Q: What surface does this nanobody cover on its target, a heterokaryon incompatibility domain-containing protein from Sordariomycetes?

Target sequence: MRLLNIESGTLEEFADETLVSYAILSHRWEDDEVLFQDIAQPTAHLKKGWQKVENFCRVAQKEGFRYVWIDTCCIDKSSSAELSEAINSMYRWYQNADTCFAYLNDCSYEAVR

Starting nanobody: QVQLQESGGGLVQAGGSLRLSCAASGNTFGINIMGWYRQAPGKEREFVAGIYHGLTAYADSVKGRFTISRDNAKNTVYLQMNSLKPEDTAVYYCAAFDTVLREGYWGQGTQVTVSS

Structure prediction before any mutation:
């Protein structure tokens, strides 16, 4: 499982999701989302979806989280093996998250604990 | 609450095809993961195929033979099963997961029997 570190802005690998505390985002995919390939690029901030990612990280940090999961950022969809593992594992990742935040279209979030 | 209704199972000869359907009803707003599992006699339930925002995944044993798809307007997921083998004989279960409420749902299952 790959998680976004809120402080560093970098992606980190975890073999066992039960050993790490994280918040998870449930959202609709819209145009120009921040993708896995964008996270390390200096142009990530120019993506339309950047505001959603930044706001989610600030909300999660305020709740005390160091790590977040966002499907568009944390899955390398260009790897068919990783994508298959992610789809098969994703229900566990949602269940194990300490908090799920549902994105509302007005840049607000609803927490589901 | 979400209810799942499977259809399309039956008896088919080896090499044949079947198409399973699973219609989701109720509060389906957060249903972002859907899929198929199967359970053969004397075996544990195993993953067959899943779909998430149009992205698909398959068990190795069915890759190239089975295709999962979803019609979001109908809240219905399909499993097209081609080149069926006797070892595909099982009860096939539809599964759905609500990523907002973090709740899972199962259908009642539909029997698929592949004769040699």
């Amino acid at each position: 499982m790959r998680l976004l570190n809120i402080e560093s802005g970098t992606l980190e690998e975890f073999a066992d999701e039960t050993l790490v505390s994280y918040a998870i985002l449930s959202h609709r995919w819209e145009d120009d989302e921040v993708l896995f390939q964008d996270i390390a690029q200096p142009t990530a901030h120019l993506k339309k979806g950047w505001q959603k990612v930044e706001n989610f990280c600030r909300v999660a940090q305020k709740e005390g989280f160091r790590y977040v999961w966002i499907d568009t950022c944390c899955i390398d969809k260009s790897s068919s093996a990783e994508l298959s593992e992610a789809i098969n594992s994703m229900y566990r990742w949602y269940q194990n998250a300490d908090t799920c935040f549902a994105y509302l279209n007005d840049c607000s979030y609803e927490a589901v604990r | 609450q979400v209810q799942l209704q499977e259809s399309g199972g039956g008896l088919v000869q080896a090499g044949g095809s079947l198409r399973l359907s699973c219609a989701a009803s109720g509060n389906t707003f957060g249903i972002n993961i859907m899929g198929w599992y199967r359970q053969a006699p004397g075996k544990e339930r195993e993953f067959v195929a899943g779909i998430y925002h149009g992205l698909t995944a398959y068990a190795d044993s069915v890759k190239g033979r089975f295709t999962i798809s979803r019609d979001n307007a109908k809240n219905t997921v399909y499993l097209q099963m081609n080149s069926l083998k006797p070892e595909d004989t099982a009860v096939y279960y539809c599964a759905a997961f609500d990523t907002v409420l973090r709740e899972g749902y199962w259908g009642q299952g539909t029997q698929v029997t592949v004769s040699s």

A: It covers the target's helical face from Leu83 to Tyr94, strand residue Ser26, and loops bearing Trp29, Asp71 and Lys77. Numbering is sequential along each chain, and mutations always belong to the binder. All structures and binding effects here are computed, with none tested by experiment.

Q: What does Tyr52Leu+Leu55Val+Arg102Phe do?

A: Tyr52 hydrogen-bonds to target Asp71 amid Trp29, Ile87 and Met90. Leu55 touches target Trp29, Lys77 and Leu83, while Arg102 bonds to target backbone at Tyr94, Ala97 and Val112. The design is far less likely to bind than the start, by the model. No reliable pose emerges; losing two hydrogen-bonding side chains may contribute.

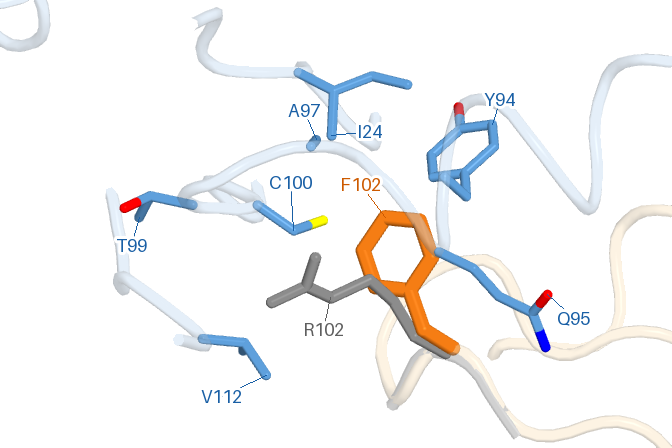
Arg102Phe is overlaid on the starting pose near target Tyr94 and Val112, with the old side chain gray, the new orange and target residues blue. Only one of the repeated predictions is pictured each time, with dashes for its possible hydrogen bonds; the discussion ignores those that don't recur across predictions.

Q: And His53Asp+Ala57Asn+Gly104Glu?

A: His53 rests on target Trp29, Ala57 meets target Ser84 and Ile87, and Gly104 has no steady contact. The trio is predicted to weaken binding greatly. Its placement is uncertain, and no single mutation can be blamed.

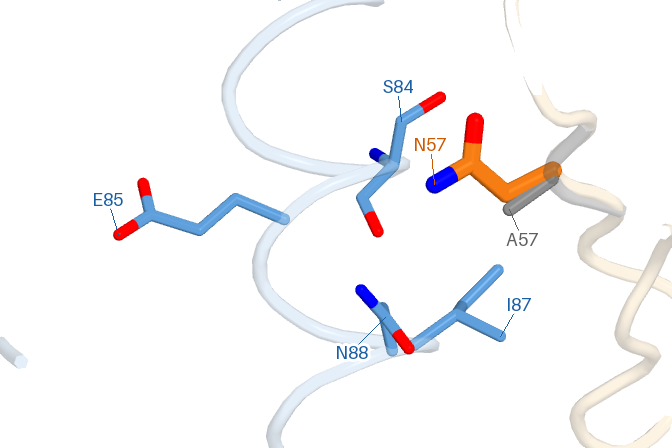
Ala57Asn is overlaid on the starting pose near target Ser84 and Ile87.

Q: How does Ile33Glu+Gly50Glu+Arg102Tyr fare?

A: Ile33 contacts target Met90, Gly50 grazes target Ile87, and Arg102 makes its backbone bonds. This design is predicted to bind much more weakly. It finds no convincing pose, perhaps because two carboxylates would face a hydrophobic patch.

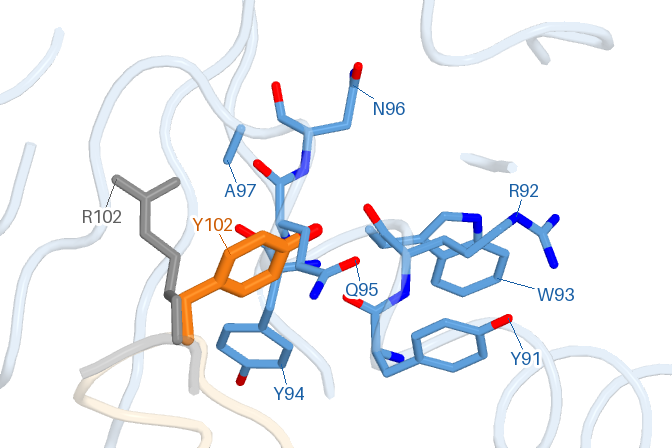
Arg102Tyr is overlaid on the starting pose near target Tyr94 and Gln95.

Q: What about Leu55Pro alone?

A: Leu55, in CDR2, lies against target Trp29, Lys77 and Leu83. The model makes binding far less likely, with no dependable pose. Proline may shorten the side chain's reach or distort the loop.

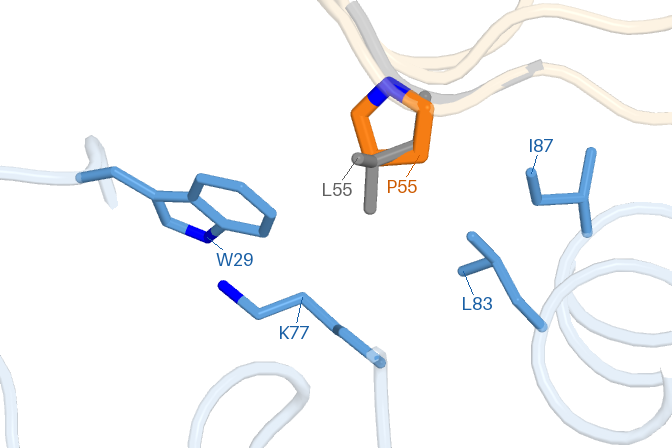
Leu55Pro is overlaid on the starting pose near target Trp29, Lys77 and Leu83.

Q: What comes of Ile51Gly+Phe97Asn?

A: Ile51 only brushes target Ile87, whereas Phe97 in CDR3 presses against target Tyr91, Tyr94 and Gln95. The pair is predicted to weaken binding sharply. The complex is poorly defined; lost aromatic packing or a loosened CDR2 could be responsible.

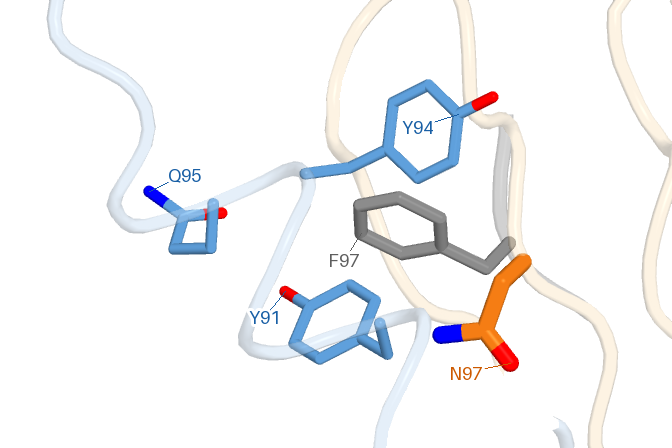
Phe97Asn is shown with target Tyr91, Tyr94 and Gln95.

Q: And Ile33Val+Leu55Val?

A: Ile33 covers target Met90, and Leu55 reaches target Trp29, Lys77 and Leu83. Much weaker binding is predicted, without a trustworthy pose. Each valine is one carbon smaller, suggesting that size or shape matters at one or both sites.

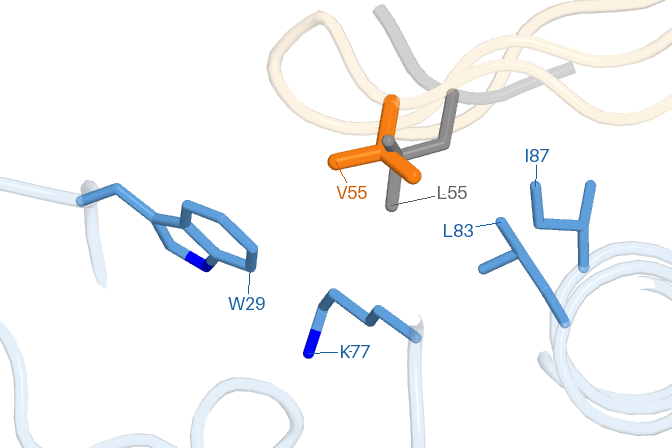
Leu55Val is shown with target Trp29, Lys77 and Leu83.

Q: What happens with His53Ile+Ala57Tyr+Phe97Tyr?

A: The original residues touch, respectively, the target's Trp29, its Ser84 and Ile87, and its Tyr91, Tyr94 and Gln95. By the model, this design is much less likely to bind. No pose is secure; tyrosine at 57 could crowd the helix, though nothing isolates that effect.

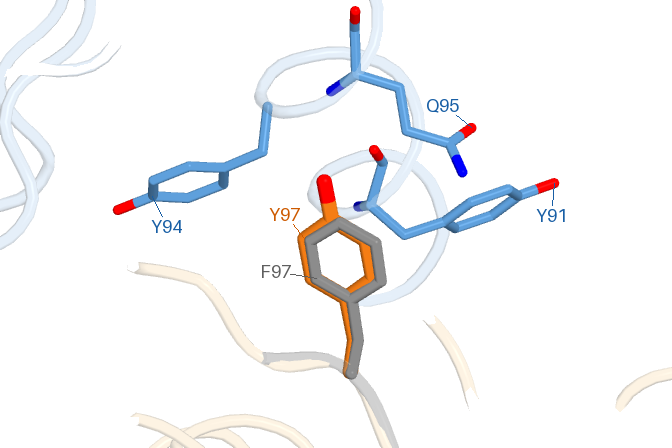
Phe97Tyr is overlaid on the starting pose near target Tyr91 and Tyr94.

Q: How about Phe97Val+Thr99Phe?

A: Phe97 sits against the target's two helical tyrosines, and Thr99 hydrogen-bonds to target Ser26 while touching Tyr94. These mutations are predicted to weaken binding severely. They yield no credible pose, possibly because they remove both a ring at 97 and a polar group at 99.

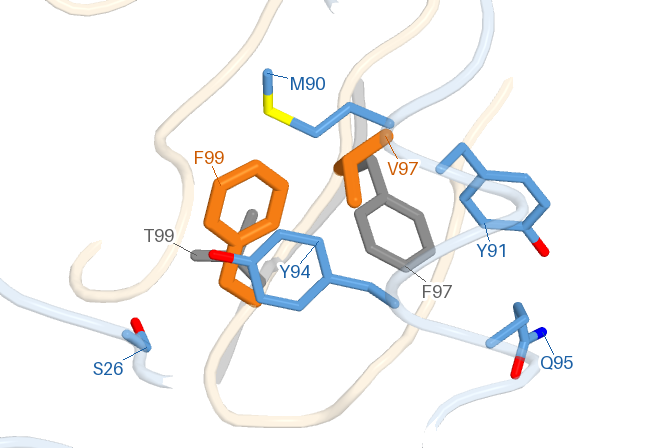
Phe97Val+Thr99Phe is shown with target Ser26, Tyr91 and Tyr94.

Q: What does Thr56Ala+Thr99His do?

A: Thr56 skims target Ile87, and Thr99 bonds to target Ser26. The design is predicted to bind more tightly than the start and becomes the running best. His99 bonds to Ser26 through both side chain and backbone, and packs against target His27 and Tyr94. Ala56 just grazes target Leu83. Binder Tyr37 gains a bond to target Asn88, while Leu55 leaves target Trp29. Histidine plausibly adds surface while staying polar, but the mutations' contributions cannot be separated.

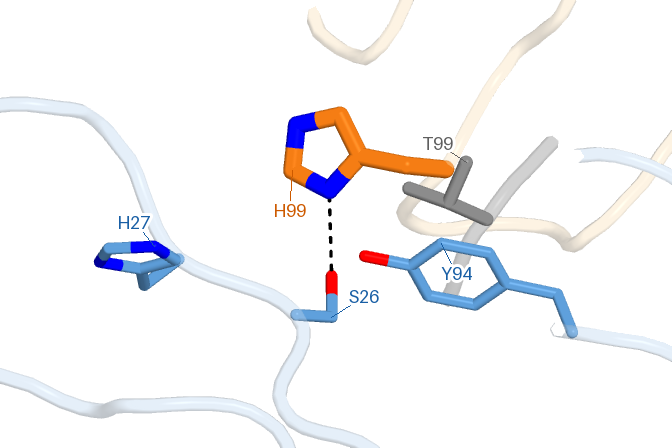
Thr99His is shown with target Ser26, His27 and Tyr94.

Q: On that background, what about Phe29Ser+His53Asp+Gly104Gln?

A: Binder Phe29 leans on target Arg28, His53 stacks against and bonds to target Trp29, and Gly104 hardly reaches target Tyr91. Together the mutations are predicted to strengthen binding, and all three join the running best. Ser29 hydrogen-bonds to Arg28, Asp53 forms a salt bridge with target Lys77, and Gln104 packs against Tyr91. Binder Asn32 gains a bond to target Asp71, though His99 loses one to Ser26. Polar partners seem to suit these basic target residues. His53Asp also appeared in a design predicted to be far weaker, so context evidently matters.

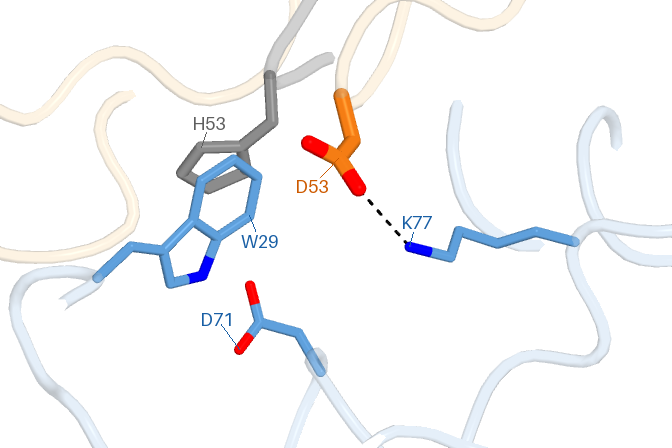
His53Asp is shown with target Trp29, Asp71 and Lys77.

Q: And Tyr52Trp?

A: Tyr52 now nestles among target Trp29, Ile75, Lys77, Leu83, Ile87 and Met90, bonding to Asp71's side chain and backbone. The design is predicted to bind more weakly than the running best. Tryptophan keeps the packing but loses both bonds, and binder Asn32 loses its Asp71 bond too. The tyrosine hydroxyl probably anchors this polar network.

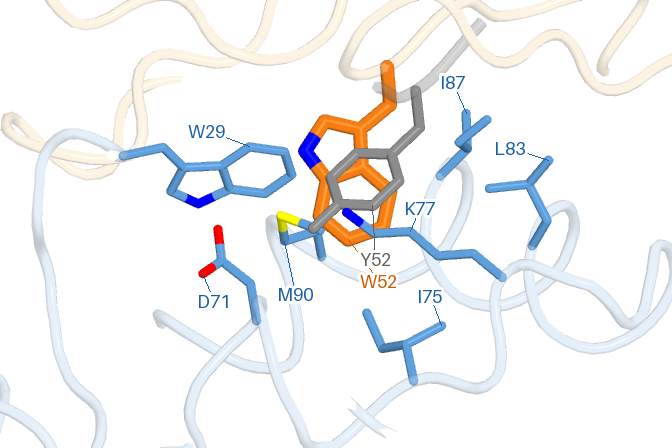
Tyr52Trp is shown with target Trp29, Asp71, Ile87 and Met90.

Q: What is the effect of Val100Trp?

A: Val100 touches target Arg28, and its backbone bonds to target Ser26. The mutation is predicted to weaken binding markedly. Trp100 spreads over Ser26, His27 and Arg28, but the backbone bond disappears, as do the bonds from binder Ser29 to Arg28 and Asn32 to Asp71. The bulky ring may push these partners apart.

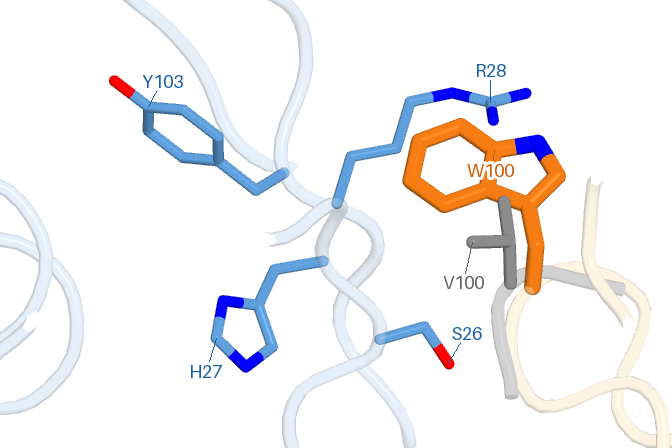
Val100Trp is shown with target Ser26, His27 and Arg28.

Q: What about Phe97Tyr by itself?

A: Phe97 fits against target Met90, Tyr91 and Tyr94. The model rates the design far less likely to bind. Tyrosine touches the same residues, so the contacts do not explain this; burying an unpaired hydroxyl is one possibility.

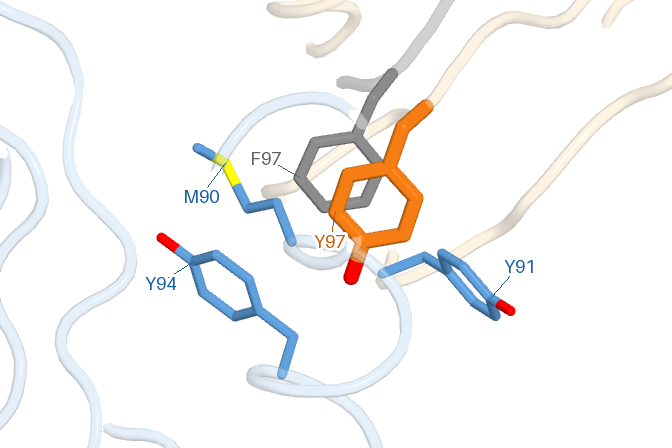
Phe97Tyr is shown with target Met90, Tyr91 and Tyr94.

Q: How does Asn32Gly+Val100Trp fare?

A: Asn32 touches target Trp29 and bonds to Asp71, while Val100 meets target Ser26 and Arg28. Binding is predicted to be much weaker, and the pose is unresolved. Val100Trp alone already carries a large predicted penalty, so glycine's share is unclear.

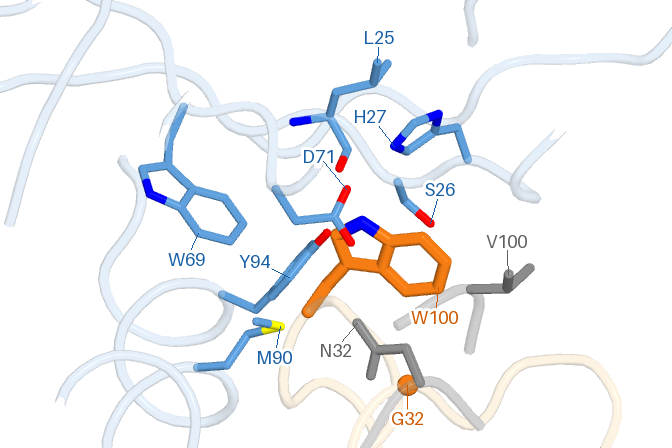
Asn32Gly+Val100Trp is overlaid on the running best's pose near target Ser26, His27 and Asp71.

Q: And Gly50Asp?

A: Gly50 makes only glancing contact with target Ile87. Aspartate here is predicted to weaken binding drastically, leaving no reliable pose. As with the earlier glutamate, there may be little room for a charged side chain beside that hydrophobic residue.

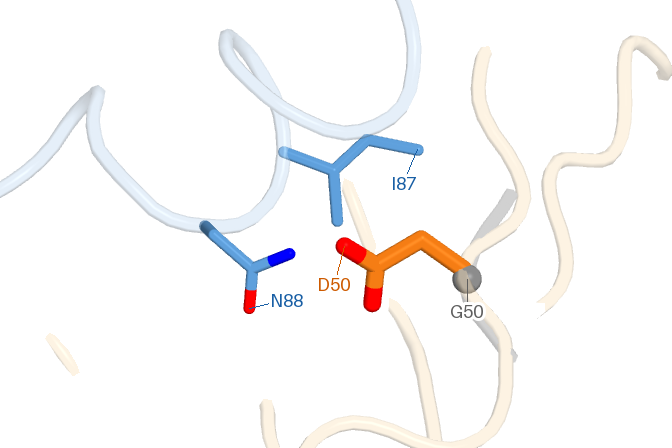
Gly50Asp is overlaid on the running best's pose near target Ile87 and Asn88.

Q: What does Arg102Val do?

A: In the running best, Arg102 lies against target Tyr94, Cys100 and Val112, without its original backbone bonds. The design is predicted to bind more tightly and becomes the running best. Val102 touches only Tyr94, and binder Ser29 adds a backbone bond to target Arg28. A compact side chain may cost less to bury than an unpaired charge. Phenylalanine and tyrosine here came only with other mutations, so their own effects remain unknown.

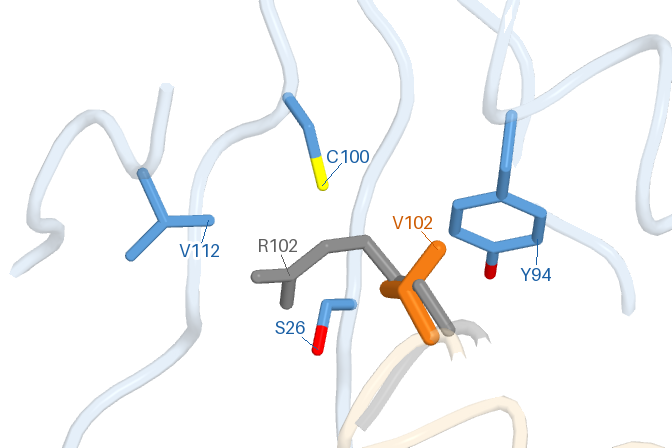
Arg102Val is shown with target Tyr94, Cys100 and Val112.

Q: Which design is best overall?

A: The one carrying Phe29Ser+His53Asp+Thr56Ala+Thr99His+Arg102Val+Gly104Gln. It is predicted to bind far more tightly than the start, with a confidently modelled interface.

Final sequence: QVQLQESGGGLVQAGGSLRLSCAASGNTSGINIMGWYRQAPGKEREFVAGIYDGLAAYADSVKGRFTISRDNAKNTVYLQMNSLKPEDTAVYYCAAFDHVLVEQYWGQGTQVTVSS

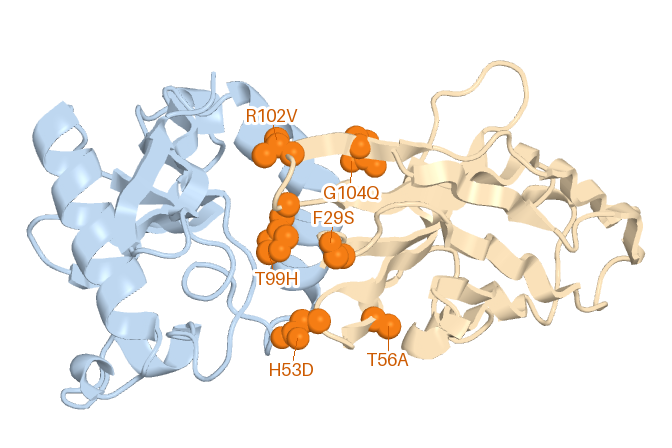
The final complex shows the target in pale blue, the binder in pale orange and the mutated side chains as orange spheres.

Q: What does this target want from a binder?

A: The predictions favor hydrophobic packing on the helix, bordered by specific polar contacts. Binder Ile33 and Phe47 cover target Ile87, Phe97 meets Met90, Tyr91 and Tyr94, and compact Val102 suits Tyr94. Tyr52 joins the two regions, supplying a ring for packing and a hydroxyl for target Asp71, which binder Asn32 and His99 also bond to. His99 and Val100 hold target Ser26 through their backbones. The favored design also pairs Ser29 with target Arg28, Asp53 with Lys77 and Gln104 with Tyr91, although their individual contributions are unknown.

The predictions argue against an acidic residue at binder position 50, proline at 55, tyrosine at 97, and tryptophan at 52 or 100. Here, a larger ring appears to be a poor trade for well-placed hydrogen bonds.